The target is a lipoprotein from Gammaproteobacteria, and the sequence used may be just one domain of it.

Target sequence: MERRAFTSLLCLMLLGFQAQASSTYRCNSRLVSLEATTTEVRSKCGEPASSSLVGYKEVIDDYGYRQEVAVEEWIYGPNHGMLHFLRFEGSRLRGIRSRRGN

The site lay mainly across its strands, where hydrophobic side chains sit among charged ones, and extended into neighboring loops. The binder was a nanobody, numbered sequentially along its chain rather than by an antibody scheme.

Starting nanobody: QVQLQESGGGLVQPGGSLRLSCAASGRTFGILLMSWFRQAPGKEREFVAVAFVSSGRTFYADSVQGRFTVSRDDAKNTVYLQMNSLKPEDTAVYYCAIIRASLSGGYDEYWGQGTQVTVSS

The two are predicted to dock like this:
Amino acid sequence: MERRAFTSLLCLMLLGFQAQASSTYRCNSRLVSLEATTTEVRSKCGEPASSSLVGYKEVIDDYGYRQEVAVEEWIYGPNHGMLHFLRFEGSRLRGIRSRRGN
Amino acid sequence: QVQLQESGGGLVQPGGSLRLSCAASGRTFGILLMSWFRQAPGKEREFVAVAFVSSGRTFYADSVQGRFTVSRDDAKNTVYLQMNSLKPEDTAVYYCAIIRASLSGGYDEYWGQGTQVTVSS
Repeated sequence: MERRAFTSLLCLMLLGFQAQASSTYRCNSRLVSLEATTTEVRSKCGEPASSSLVGYKEVIDDYGYRQEVAVEEWIYGPNHGMLHFLRFEGSRLRGIRSRRGN
Repeated sequence: QVQLQESGGGLVQPGGSLRLSCAASGRTFGILLMSWFRQAPGKEREFVAVAFVSSGRTFYADSVQGRFTVSRDDAKNTVYLQMNSLKPEDTAVYYCAIIRASLSGGYDEYWGQGTQVTVSS
């Protein structure tokens, strides 16, 4: 029993480097927030270090219809050892995660 | 699930070269980047190099810049680390790591088991 508790504590220490969720991303003295368009983010933050199509997902539009939208991940950085992952769905920023790249 | 297998480690003299490989297998779609880290005995694990999958851009730790080169074979989901002008302070276990995005919005981090590099005369 005590060895399981020790192992659980060790696992929590290893998880301390998980990505952190955010509602804003700061770049070049500017901020972008969730729901920003790809155009706004590129205009404020410049070209990402990498952008990837990671798939498609179904969403329900304002009229109740099913739509497929592209899911893209943009990576900014490394900036002071940090990587910033911006997830876009249908050209709208839906997620911002940051973690140490180094 | 992604499995990572490092290979290519060994014993080499100072000034020598080694090439490490890391092959990713399993659910490899959505891999955003592939990295190399190293850990010497008694030290914290440190970043060595990263290759971004989509753009092909690479970044290096200052301590290896100019001596190490990271590259990828897209068709094989394999990242390489060419290590030249090796020094005793490069002695470490070298780990491959990847970050994969999911459609649910999460990110998964996977690590290999490591390969030993020893630089000694």

All structures and binding outcomes here came from computational prediction, not from experiment. Each round edited the baseline, the best design up to that point.

## Round 1: L32V and G105Q

L32, in the binder's CDR1, lay against the target's E73, I75 and F85, while G105 in CDR3 only grazed target R87. Predicted affinity decreased sharply, and both edits were dropped. No reliable pose emerged, so the cause was unclear, though valine may have been too short to fill the leucine's place.

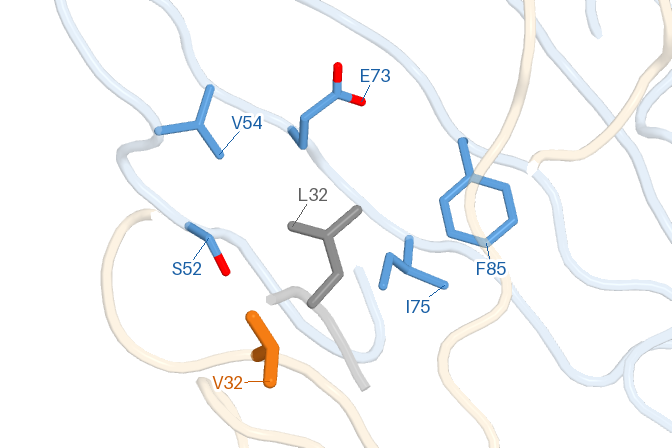
L32V overlaid on the earlier pose near target E73, I75 and F85, with the old side chain gray, the new one orange and target residues blue. The close-ups each come from a single predicted structure, whose polar contacts are dashed; some don't hold up in repeat predictions, and the text doesn't count them.

## Round 2: F52H and L103F

The binder's F52 (CDR2) covered target A49, S50 and I75, and its L103 (CDR3) rested on target V54, G55 and V71. This variant ranked far lower, leaving the baseline unchanged. It could not be placed with confidence. Histidine's polarity or phenylalanine's bulk might have disturbed these largely nonpolar contacts.

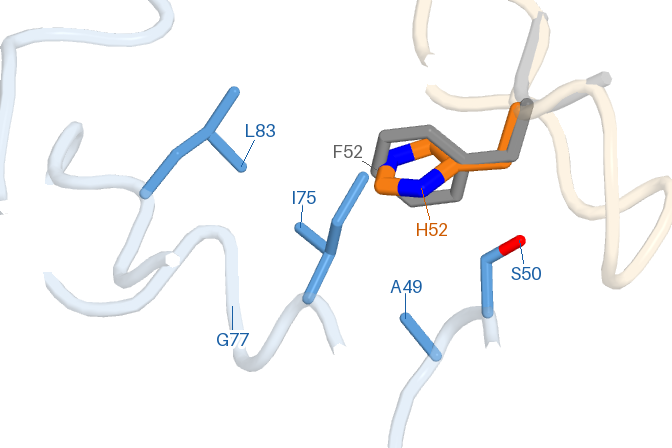
F52H overlaid on the earlier pose near target A49, S50 and I75.

## Round 3: G30I, F52L and I99Y

Binder G30 (CDR1) hardly reached target V54, F52 sat on target A49, S50 and I75, and I99 (CDR3) met target F85 and R99. Predicted affinity increased, and all three edits entered the baseline.

L52 and Y99 kept their predecessors' partners. I30 now packed against target V54, which binder F29 released, and binder L33 gained target L83. Better hydrophobic coverage plausibly helped, but no edit could be credited alone.

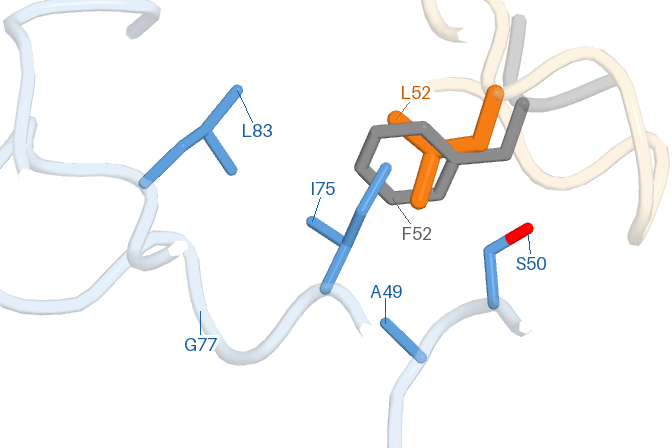
F52L beside target A49, S50 and I75.

## Round 4: R57K and G106S

The binder's R57 (CDR2) leaned on target A49, and G106 (CDR3) had no lasting contact. The pair outperformed the baseline in silico and was carried forward. K57 still met A49, S106 stayed off the target, and binder A101 lost target V54, so the contacts did not explain the gain.

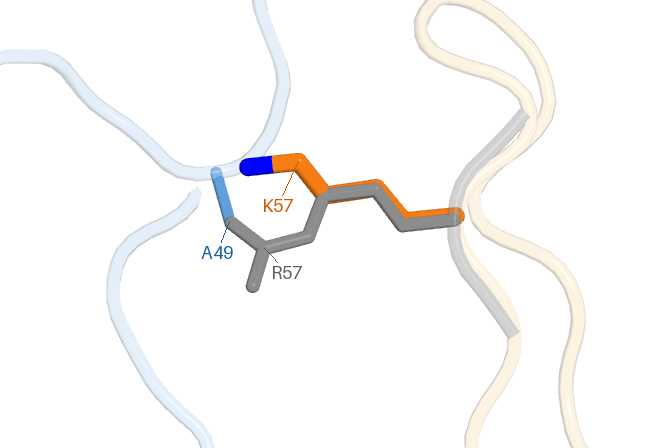
R57K near target A49, with the old binder overlaid on the new pose.

## Round 5: K57M and G105W

Binder K57 touched target A49, and G105 brushed target R87 and R97. Predicted affinity was lower, so neither edit was kept.

M57 retained A49, W105 spread over target R87, R94, G95 and R97, and binder S102 gained a backbone hydrogen bond to R87. However, binder A101 left target E73 and Y107 left target F85. The large ring may have won its contacts at the expense of CDR3's existing fit.

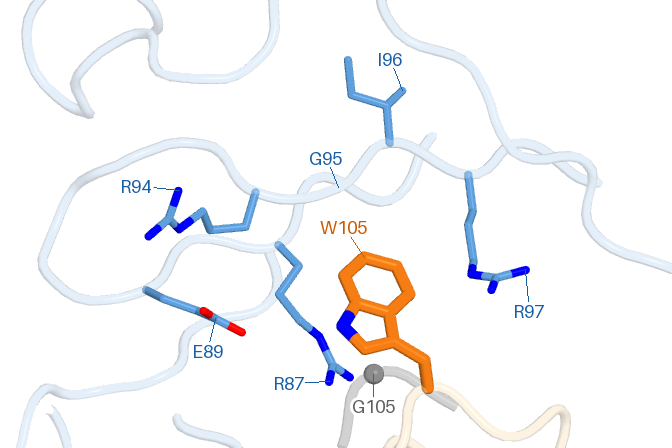
G105W among target R87, R94, G95 and R97.

## Round 6: K57I and S102E

These edits replaced the binder's K57, on target A49, and S102 (CDR3), which skimmed target V54. Predicted affinity was essentially unchanged, and the baseline stood. I57 held A49 and E102 made a backbone hydrogen bond to target R87, while binder L103 lost target V54 and Y107 lost target F85. Gains and losses may have cancelled.

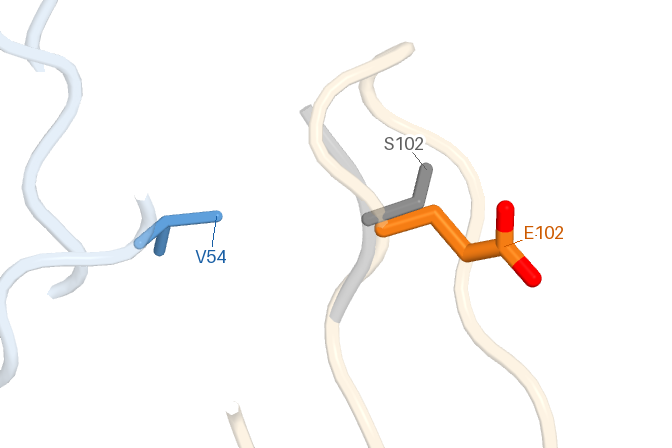
S102E shown with target V54.

## Round 7: S102G and S104P

Both CDR3 serines were marginal contacts, S102 with target V54 and S104 with target R87. The variant underperformed badly in silico and was discarded. With no dependable pose, I could only suspect the loop's shape, since glycine loosens a backbone and proline constrains it.

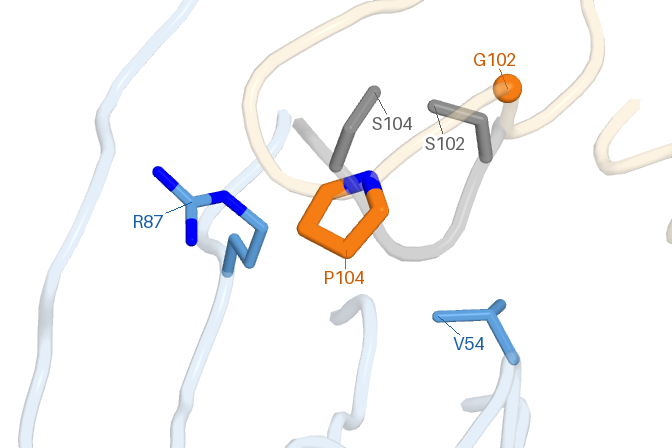
S102G and S104P with target V54 and R87.

## Round 8: S54T and Y107S

Binder S54 (CDR2) hydrogen-bonded to the backbone of target S51 and touched target S52. Y107 (CDR3) hydrogen-bonded to target E73 and lay across E73, F85 and R97. The design ranked lower and was set aside.

T54 contacted both target serines and hydrogen-bonded to S52. S107 made only a backbone hydrogen bond to target Q18. Losing the tyrosine, which supplied both a broad ring and a hydroxyl for E73, seemed the likelier cost.

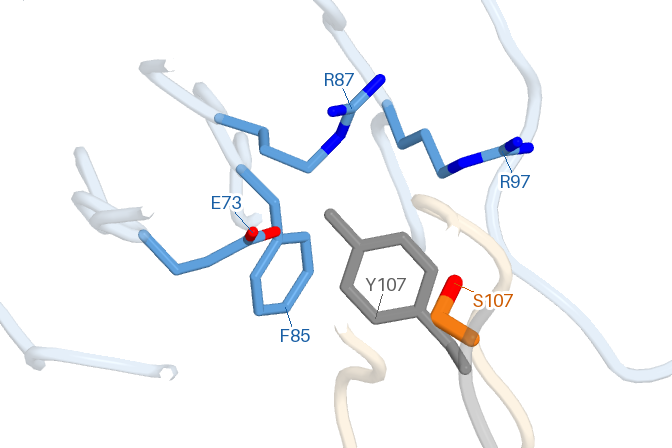
Y107S near target E73, F85 and R97.

## Round 9: L32R, L52I and Y107G

In the baseline, binder L32 contacted target E73 and F85, L52 contacted target A49 and S50, and Y107 spanned target E73, F85 and R97. Predicted affinity decreased steeply, and the edits were rejected.

R32 formed a salt bridge with E73 and a hydrogen bond to S50, and binder Y99 also reached E73. But R32 no longer covered F85, I52 scarcely met its partners, G107 had none, and CDR2 lost its hydrogen bonds to the target backbone. The new polar contacts apparently could not repay those losses.

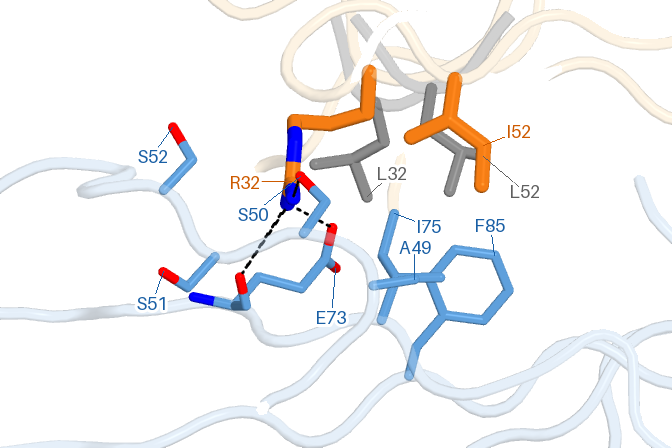
L32R and L52I around target A49, S50, E73 and F85.

## Round 10: L32Y and A101W

Binder L32 rested on target E73 and F85, and A101 (CDR3) on E73. The result ranked far below the baseline, which stayed in place.

The pose shifted. Y32 moved to target S52 and V54, and W101 stretched across target E73, F85, R87 and G95 to R97. Binder I30 lost V54 and L33 lost target L83. The larger rings probably pushed the binder out of its seat.

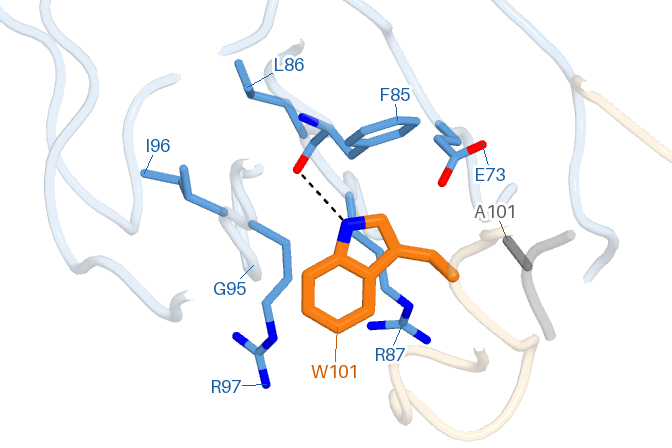
A101W against target E73, F85, R87 and R97.

## Round 11: K57A and L103N

Binder K57 met target A49, and L103 lay along target V54, G55, Y56 and V71. Predicted affinity decreased, and the baseline was retained. A57 lost its contact, and N103 hydrogen-bonded to the Y56 backbone but gave up V54. Reduced nonpolar contact at either position could have been responsible.

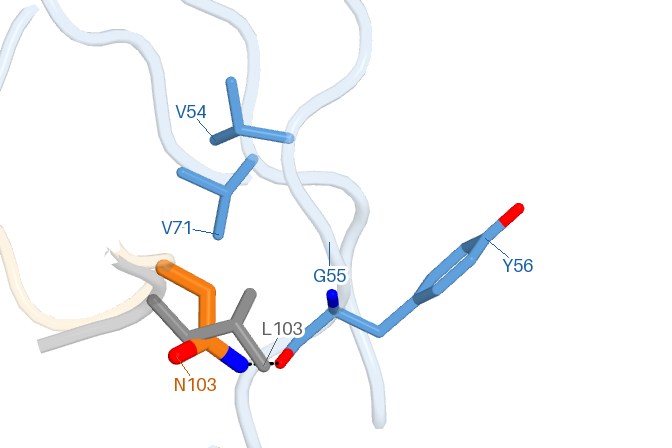
L103N beside target V54, G55, Y56 and V71.

## Round 12: I30L and A101L

The binder's I30 sat against target V54 and its A101 against target E73. Predicted affinity was much lower, and neither edit survived. The complex was too uncertain to interpret, although crowding at position 101 would also fit the result with tryptophan.

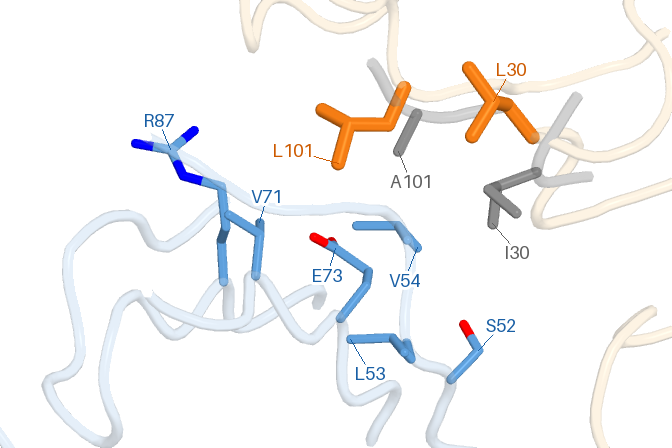
A101L and I30L near target V54 and E73.

## Round 13: L52R, S54Y and L103H

Binder L52 touched target A49 and S50, S54 engaged target S51 and S52, and L103 covered target V54 to Y56 and V71. This combination underperformed heavily in silico and was dropped. No credible pose was found. Bulk in CDR2 and polarity in place of the leucines were both possible causes.

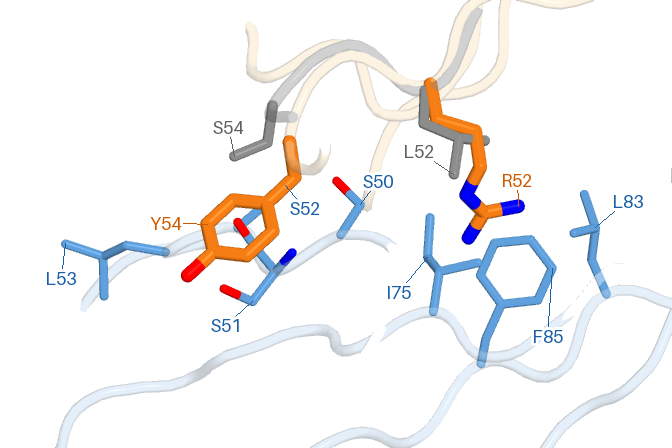
L52R and S54Y overlaid on the earlier pose near target S50, S51 and S52.

## Round 14: L33Q and Y107E

Binder L33 (CDR1) packed against target L83 and F85, and Y107 against target E73, F85 and R97. The variant ranked far lower, so the baseline held. Its placement was unreliable, but both edits removed cover from F85, and the glutamate might have been repelled by E73.

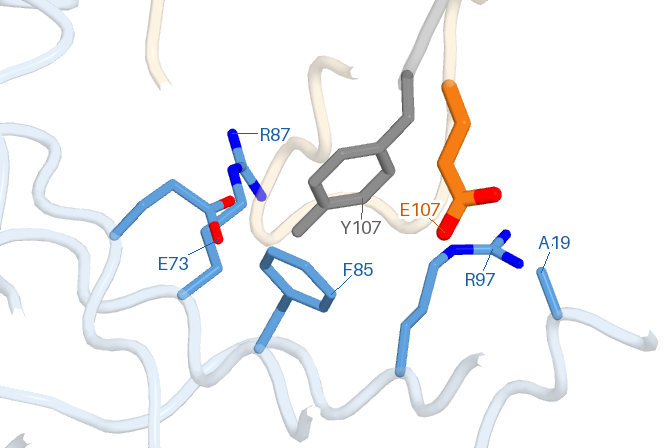
Y107E overlaid on the earlier pose near target E73, F85 and R97.

## Round 15: I30M and S54G

Binder I30 contacted target V54, while S54 bonded to the target's S51 backbone and touched its S52. Predicted affinity was higher, and this became the baseline.

M30 reached target L53 as well as V54. G54 only brushed target S50, but neighboring binder V53 gained a backbone hydrogen bond to S50 and packed against S52. Binder L52 lost target A49, and S55 lost its backbone bond to S50. Methionine's reach, a CDR2 resettled around glycine, or both may have helped.

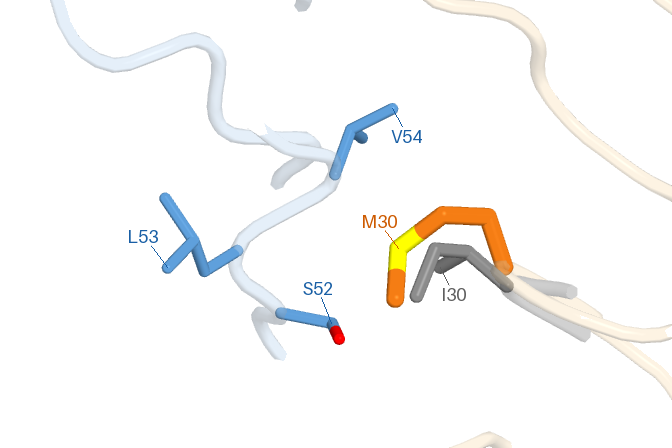
I30M beside target L53 and V54.

## Round 16: L33F, S55V and S102F

Binder L33 lay on target L83 and F85, and S102 grazed target V54. S55 (CDR2) hydrogen-bonded to the target's A49 backbone and touched S50. Predicted affinity decreased greatly, and none of the edits was kept.

Both phenylalanines merely inherited the old contacts, whereas V55 lost hold of the target. Removing the serine hydroxyl was the most visible cost, though it was not tested alone.

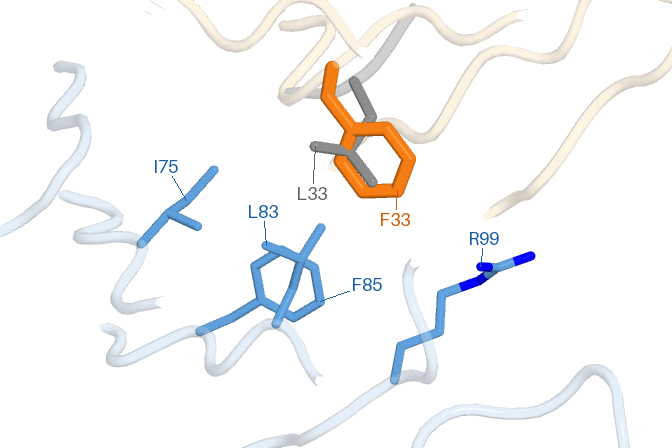
L33F against target L83 and F85.

## Round 17: G105E, Y107E and E109S

In CDR3, G105 skimmed target R87 and R97, Y107 engaged target E73, F85 and R97, and E109 formed a salt bridge with target R99. The design ranked much lower and was discarded.

E105 paired with R87 but came close to the like-charged target E89. E107 turned toward target Q18 and A19, and S109 lost the R99 bridge. One new ion pair probably could not offset the lost aromatic contact and charge pairing.

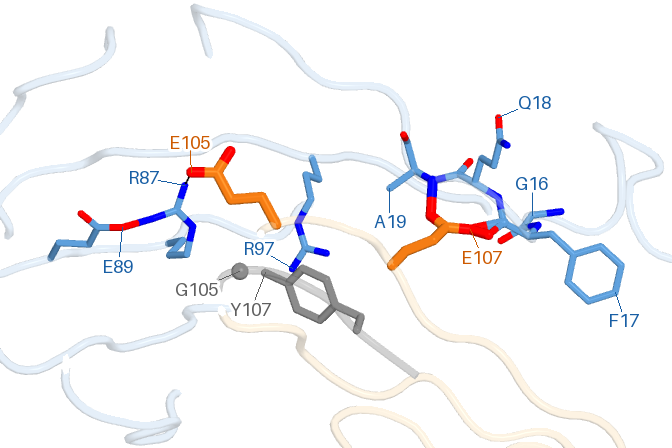
Y107E and G105E with target Q18, A19, R87 and E89.

## What the target wants

The best design came from round 15. It differed from the start by G30M, F52L, S54G, R57K, I99Y and G106S, ranked far higher, and had a confidently predicted interface.

Final nanobody: QVQLQESGGGLVQPGGSLRLSCAASGRTFMILLMSWFRQAPGKEREFVAVALVGSGKTFYADSVQGRFTVSRDDAKNTVYLQMNSLKPEDTAVYYCAIYRASLSGSYDEYWGQGTQVTVSS

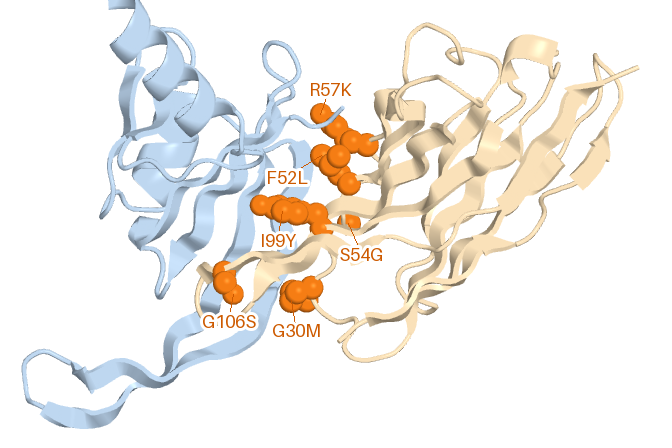
The final complex, with the target pale blue, the binder pale orange and side chains changed from the start as orange spheres.

The predictions favored hydrophobic cover over the target's strands. Binder L32, L33, Y99 and Y107 surrounded target F85, M30 and L103 covered target V54, and L52 met target I75. At the margins, binder F59 lay on target P78, and framework F37 and F47 on target N102. The favored polar links were binder Y107 to target E73, E109 to target R99, and V53 and S55 to the target's A49–S50 stretch.

Edits always came in groups, so single-position preferences remain inferences. The predictions favored keeping leucine at binder positions 32, 33 and 103, tyrosine at 107, and small residues at 54, 101 and 105. They weighed against removing the hydroxyl at 55, putting proline at 104, or trading established packing for extra polar contacts or bulk.